Client: My target is immunity protein Imm1, from bacteria: MSQPWVILTRRYGGDTRSPSVAQLAEAVAELYHEILPGMTENDYAEHGAASLCHGFDDGPMYVLEVDRLREVTWEEWGDQDYEQELAPPRRMREVTEDQALRLWSWLAEGQIDRVRSLPWE

My starting nanobody, numbered sequentially, is: QVQLQESGGGLVQAGGSLRLSCAASGSTSSISTMGWYRQAPGKEREFVATISSAGFTYYADSVKGRFTISRDNAKNTVYLQMNSLKPEDTAVYYCAVRLLRNGRLPPNPSYWGQGTQVTVSS

Co-folded model of the target and the binder:
Amino acid sequence: MSQPWVILTRRYGGDTRSPSVAQLAEAVAELYHEILPGMTENDYAEHGAASLCHGFDDGPMYVLEVDRLREVTWEEWGDQDYEQELAPPRRMREVTEDQALRLWSWLAEGQIDRVRSLPWE
Amino acid sequence: QVQLQESGGGLVQAGGSLRLSCAASGSTSSISTMGWYRQAPGKEREFVATISSAGFTYYADSVKGRFTISRDNAKNTVYLQMNSLKPEDTAVYYCAVRLLRNGRLPPNPSYWGQGTQVTVSS
Repeated sequence: MSQPWVILTRRYGGDTRSPSVAQLAEAVAELYHEILPGMTENDYAEHGAASLCHGFDDGPMYVLEVDRLREVTWEEWGDQDYEQELAPPRRMREVTEDQALRLWSWLAEGQIDRVRSLPWE
Repeated sequence: QVQLQESGGGLVQAGGSLRLSCAASGSTSSISTMGWYRQAPGKEREFVATISSAGFTYYADSVKGRFTISRDNAKNTVYLQMNSLKPEDTAVYYCAVRLLRNGRLPPNPSYWGQGTQVTVSS
């Protein structure tokens, strides 16, 4: 029986398995508010976003990417290596910090149908 | 394909230090993050530290302030300086790398080393 897993991959590549709400909030705040001297355009390309993945050992992976430009992307993958896209990515712009935390919290709780049915675009 | 070779493990007394190294070879151009994980007997493997190609780092709470990760991009080598070691740090330490896939970091590392034993005696 496949057990669901939840992994937060933070903007610099750190992992948090089964993140708490406080850890999710810290990661959103990091994206929206952290300013680091010397961060280049290439650094933003590598480190501009964090992703929360809710997946299953042999099944799909559902992803909410939040970036520092306050855009959220919903993705559905057939694997955990981003190889088999199950649907086109969908986006939401001007997402507030509280909304981003709510989206990640819903996904962490496994409310995949709720997230999928939001007014993306 | 990426091959990872760890070195630097061993036996050390509590309070001591060790420095682990891991060199990557093969198809290394797509390596984005390099990091360390560890597994004690009977436990799940856990995250220890990671470093991006630009040098930004994260640490597990259990090692913050005691361990320092660093990276030499020219040598495709990552290091873990472990200070103030405790018996609880006893584990097999694994080097791991993530490749960017479609501009994204997968939630799990792409390649793993064979591991190096670190034993901290009281």

Consultant: All structures and binding outcomes here are computational estimates, and none has been measured.

Client: Binder L105, in CDR3, grazes the target's T9, G13 and Y82. Should I expect L to R at position 105 to leave binding intact, or change it?

Consultant: Leave it intact, by prediction. Arginine hydrogen-bonds to the backbones of target R10, R11 and E46 and rests against G13. Taking a charge out of water may cancel those gains. The starting design remains the reference.

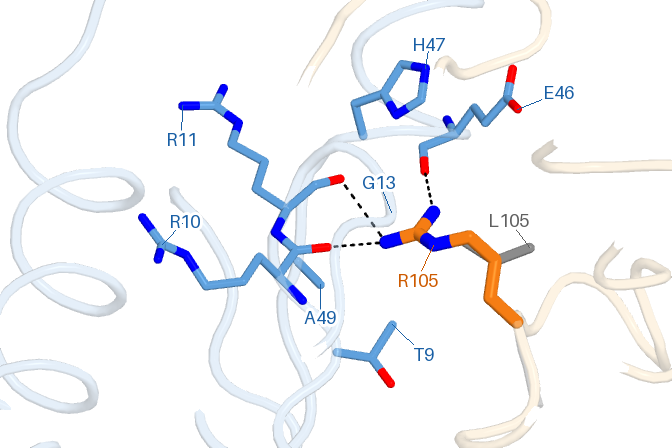
L to R at position 105 near target R10, R11 and E46, with the old side chain gray, the new one orange and target residues blue. Dashes in these pictures mark polar contacts in a single prediction; the text follows the consensus of the predictions, so the two can differ.

Client: Which direction does affinity move with T to S at position 50? This CDR2 threonine lies against target G13.

Consultant: Nowhere; predicted affinity stays put. Serine bonds to the target backbone at Y12 and G14, and binder Y58 gains a hydrogen bond to target R10. Either small hydroxyl side chain seems to suit.

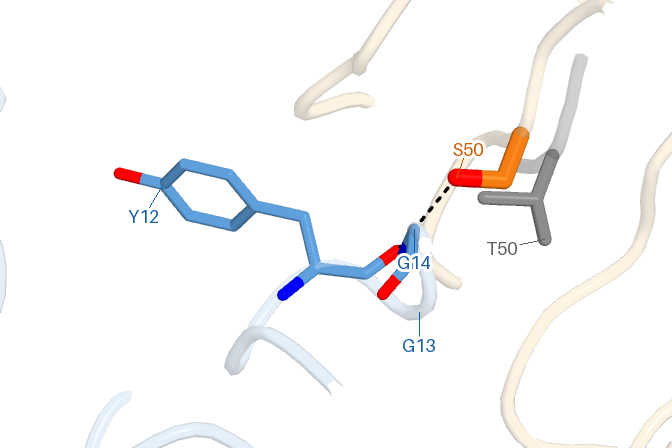
T to S at position 50, with target Y12, G13 and G14.

Client: L100, in CDR3, has no lasting contact with the target. Is L to R at position 100 harmful or helpful?

Consultant: Helpful, the predictions suggest. Arginine reaches the backbone of target E46 with a hydrogen bond, and its charge probably suits that acidic helix. This mutant becomes the reference.

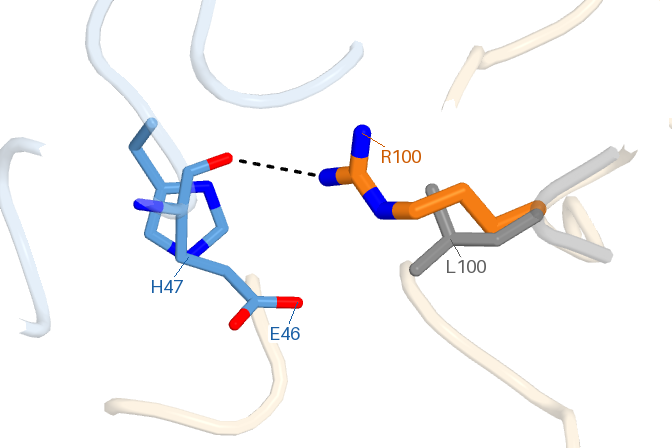
L to R at position 100, with target E46 and H47.

Client: CDR3's P107 nestles against target W5, I7, C53 and M61. Can you tell me how binding shifts, if at all, with P to V at position 107?

Consultant: It shifts downward in the prediction. Valine keeps W5 and M61 and adds Y82, but loses I7 and C53. Binder R104 gains a salt bridge to target E65, yet proline's ring probably fits this hydrophobic patch better.

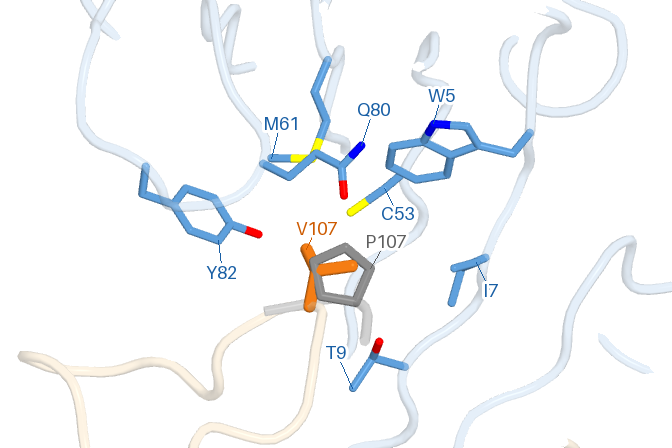
P to V at position 107, with target W5, I7, C53, M61 and Y82.

Client: Its neighbor P106 only brushes target T9, Q80, D81 and Y82. Is binding preserved with P to H at position 106?

Consultant: No, predicted binding is greatly reduced. Histidine meets Q80 and hydrogen-bonds to D81, but binder R100, R101 and N102 lose contacts with target E46, D81 and Y82, respectively. Proline restricts the backbone, so it may hold the whole loop in shape.

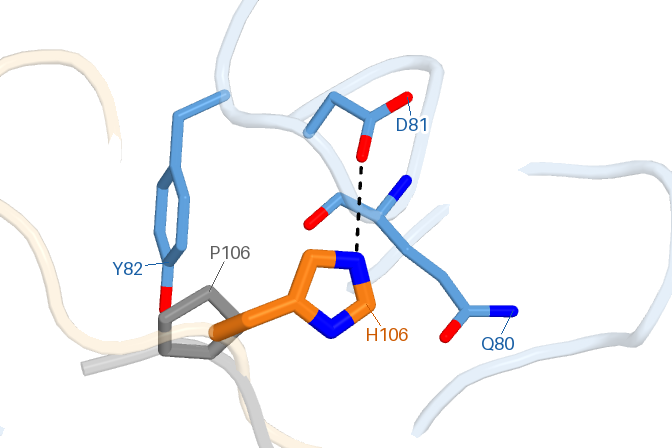
P to H at position 106, with target Q80, D81 and Y82.

Client: The reference's R100 bonds to the backbone of target E46. Assess whether R to N at position 100 is likely to gain or lose affinity.

Consultant: Likely to lose affinity, as modelled. Asparagine, shorter and neutral, finds no stable partner. The bridge from binder R104 to target E65 appears again, but seemingly cannot compensate.

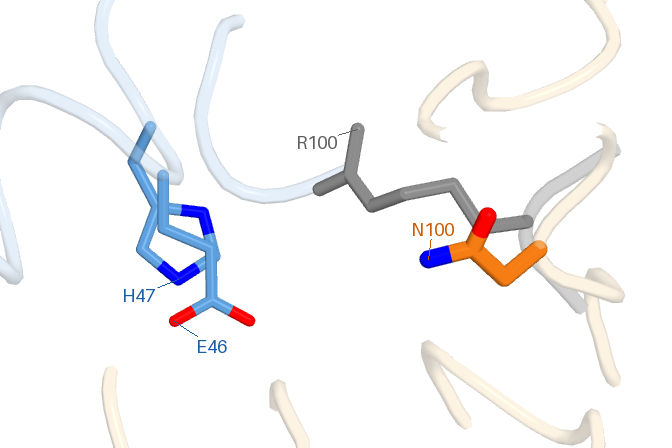
R to N at position 100, with target E46 and H47.

Client: Should I expect R to Y at position 100, replacing that same link to E46, to leave binding intact, or change it?

Consultant: Change it, for the worse, by prediction. Tyrosine does hydrogen-bond to target E46, so a bond alone seems insufficient. Arginine's advantage over leucine, asparagine and tyrosine may be its combination of reach and positive charge. R100 stays.

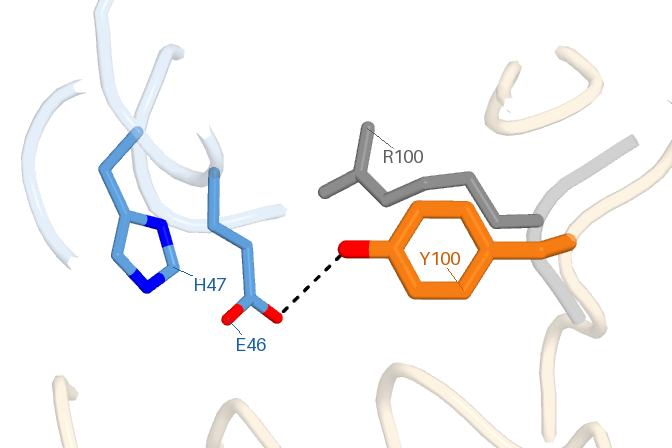
R to Y at position 100, with target E46 and H47.

Client: A54, in CDR2, skims target D43 and H47. Which direction does affinity move with A to G at position 54?

Consultant: Computed affinity stays put. Glycine has no steady contact, while binder F56 picks up target H47 and binder R104 bridges to target E65. The methyl group probably contributes little, and the reference is unchanged.

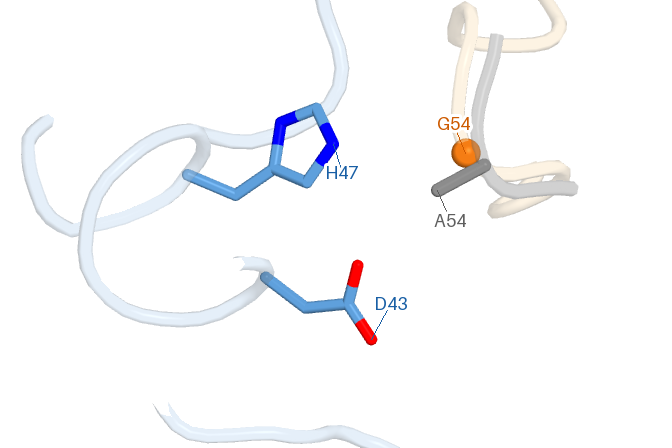
A to G at position 54, with target D43 and H47.

Client: T33, in CDR1, lightly contacts target Y12 and G13. Is T to R at position 33 harmful or helpful?

Consultant: Neither, according to the predictions. Arginine lies along both residues, hydrogen-bonds to the Y12 backbone and H47, and forms a salt bridge with E46. Binder F56 gains target H47, while binder T50 loses target G14. These contacts leave the lack of improvement unexplained, and threonine stays.

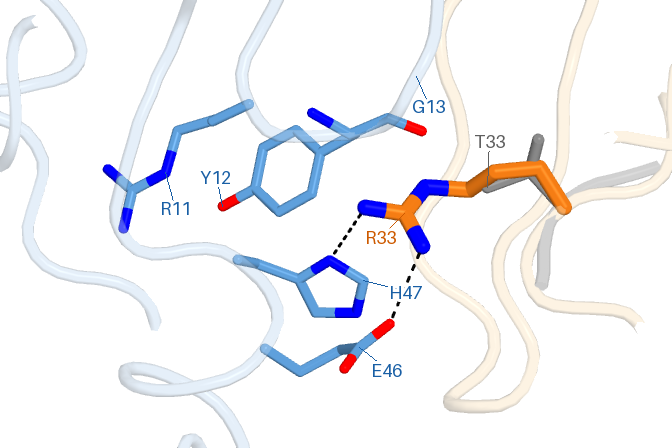
T to R at position 33, with target Y12, G13, E46 and H47.

Client: Y58, in CDR2, leans on target R10 and G14 and hydrogen-bonds to R10. How does binding shift, if at all, with Y to D at position 58?

Consultant: It shifts upward in the prediction. Aspartate keeps only the G14 contact, and binder T50 loses its own contact there, so the contacts don't account for the gain. A negative charge may suit nearby target R10, though no salt bridge appears. This mutant is the new reference.

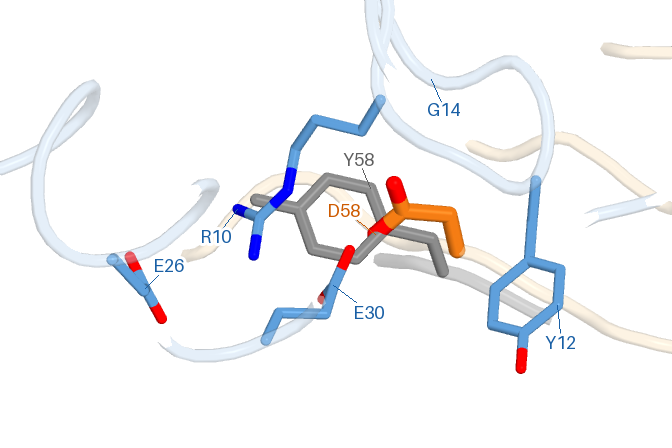
Y to D at position 58, with target R10, Y12 and G14.

Client: CDR3's R104 lies against target E75, W77 and Y82, with a salt bridge to E75. Is binding preserved with R to N at position 104?

Consultant: No, it is predicted to fall sharply. The mutant cannot be placed reliably on the target, so its contacts are unknown. Asparagine lacks both the charge and the length that arginine seems to use here.

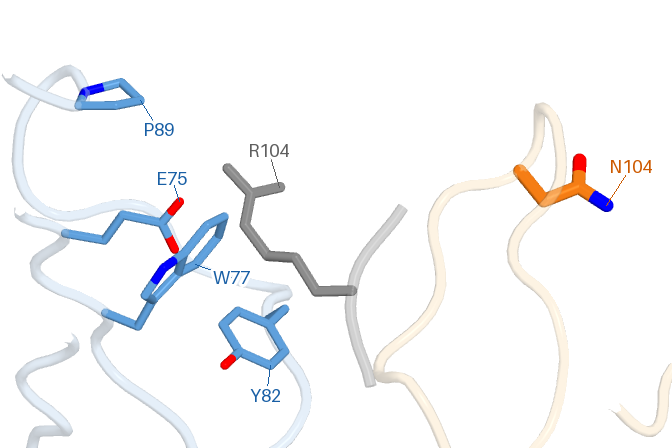
R to N at position 104, overlaid on the reference's pose, with target E75, W77 and Y82.

Client: Assess whether R to S at position 104, replacing the same contacts, is likely to gain or lose affinity.

Consultant: Likely to lose a great deal, as modelled. Again no trustworthy binding arrangement emerges. Serine is presumably too short to span the target's aromatic rings, and it cannot form the salt bridge.

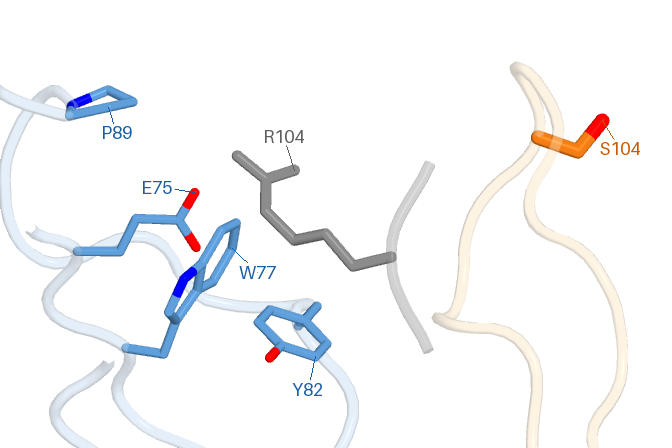
R to S at position 104, overlaid on the reference's pose, with target E75, W77 and Y82.

Client: And should I expect R to Y at position 104, at that same site, to leave binding intact, or change it?

Consultant: Change it, much for the worse, by prediction. Tyrosine still touches target E75 and Y82, but the salt bridge and W77 contact are gone. Together, the three replacements suggest that bulk cannot substitute for a long, positive side chain. R104 stays.

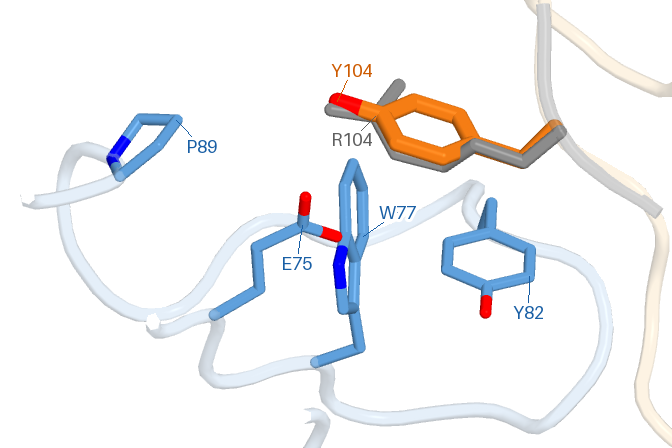
R to Y at position 104, with target E75, W77 and Y82.

Client: S32, in CDR1, makes no consistent target contact. Which direction does affinity move with S to Y at position 32?

Consultant: Upward, the predictions say. Tyrosine hydrogen-bonds to the backbones of target R11 and E46, and both bonds to and rests against H47. Binder R98 also gains packing with target G13, L105 a backbone bond to Y82, and P107 contact with Q80. The ring probably fills space that serine cannot reach. This becomes the reference.

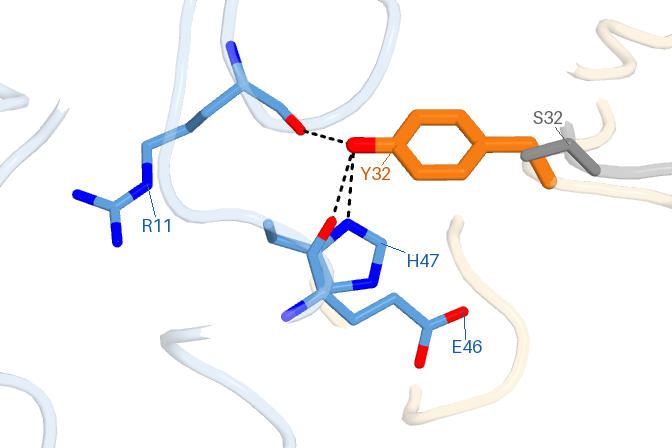
S to Y at position 32, with target R11, E46 and H47.

Client: R101, in CDR3, touches target D81 and forms a salt bridge with E83. Is R to Q at position 101 harmful or helpful?

Consultant: Neither, apparently, in the prediction. Glutamine merely brushes D81 and Y82, while binder T50 gains contact with target Y12. The lost bridge may be exposed to water and so worth little. The reference keeps arginine.

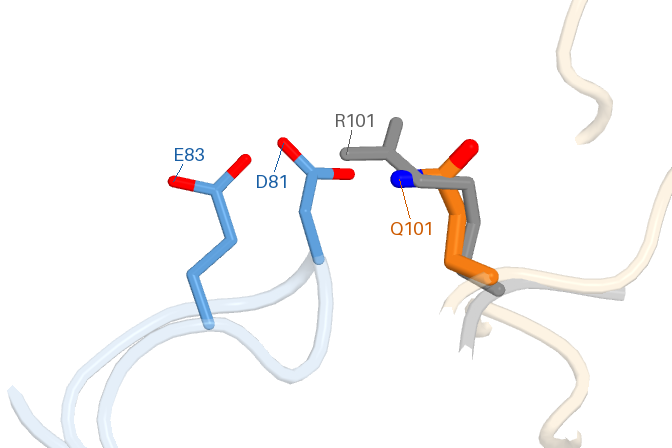
R to Q at position 101, with target D81 and E83.

Client: Y32 engages target R11, E46 and H47. Can you tell me how binding shifts, if at all, with Y to R at position 32?

Consultant: It shifts far downward, as computed. Arginine retains only the E46 backbone bond. Binder R98, R104 and L105 lose contacts with target G13, E75 and Y82, respectively, and binder D61 sits near the like-charged target E26. This site seems to want tyrosine's ring and hydroxyl, which neither serine nor arginine fully supplies.

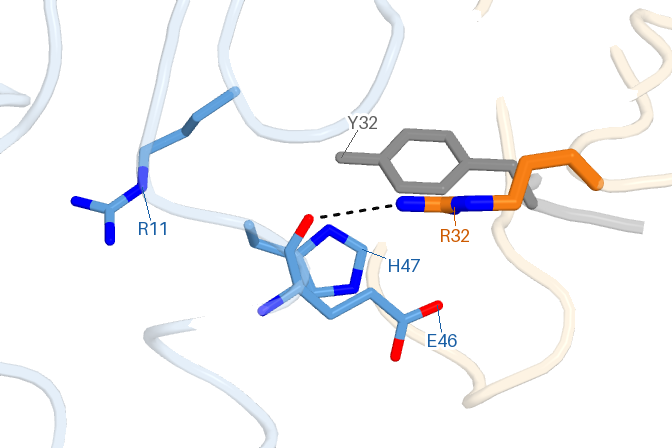
Y to R at position 32, with target R11, E46 and H47.

Client: D58 touches just target G14. Is binding preserved with D to L at position 58?

Consultant: No, predicted binding is reduced. Leucine contacts both R10 and G14, as tyrosine does, and both trail aspartate. Small size or negative charge may matter more here than extra packing.

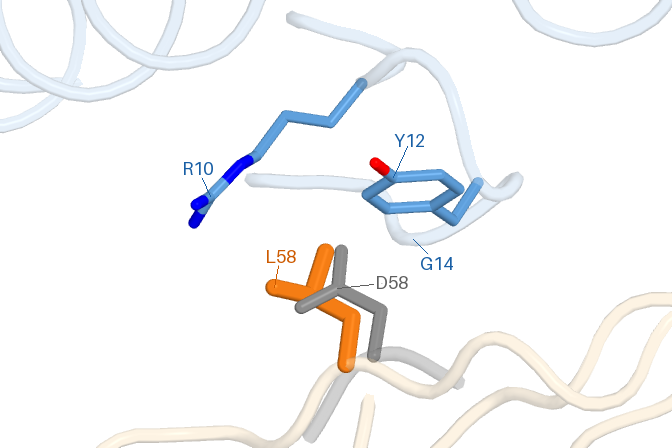
D to L at position 58, with target R10, Y12 and G14.

Client: Which design comes out best overall?

Consultant: The one combining L to R at position 100, Y to D at position 58 and S to Y at position 32. It is predicted to bind far better than the starting design, with a confidently modelled interface.

Its sequence is: QVQLQESGGGLVQAGGSLRLSCAASGSTSSIYTMGWYRQAPGKEREFVATISSAGFTDYADSVKGRFTISRDNAKNTVYLQMNSLKPEDTAVYYCAVRLRRNGRLPPNPSYWGQGTQVTVSS

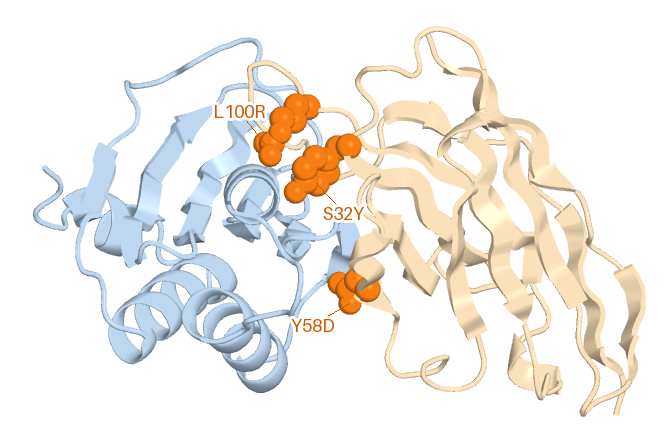
The final complex, with the target pale blue, the binder pale orange and the changed side chains as orange spheres.

Client: What does this target want from a binder?

Consultant: In CDR3, the predictions favor arginine at 104 against target E75, W77 and Y82, proline at 107 on the hydrophobic patch, and proline at 106, probably for loop shape. Around target E46 and H47, they favor arginine at binder position 100 and tyrosine at 32. Near target R10 and G14, they favor aspartate at 58.

Binder Y37, F47 and R98 also hold the target's G13 to D15 stretch, and F56 covers Y12, L36, M39 and D43, though none is tested by replacement. Binder positions 33, 50, 54, 101 and 105 tolerate the replacements tried.

The predictions argue against neutral residues at 100 or 104, replacing either proline, arginine at 32, and bulky neutral side chains at 58. Avoid adding arginine merely to make more contacts: its predicted value depends on where it sits.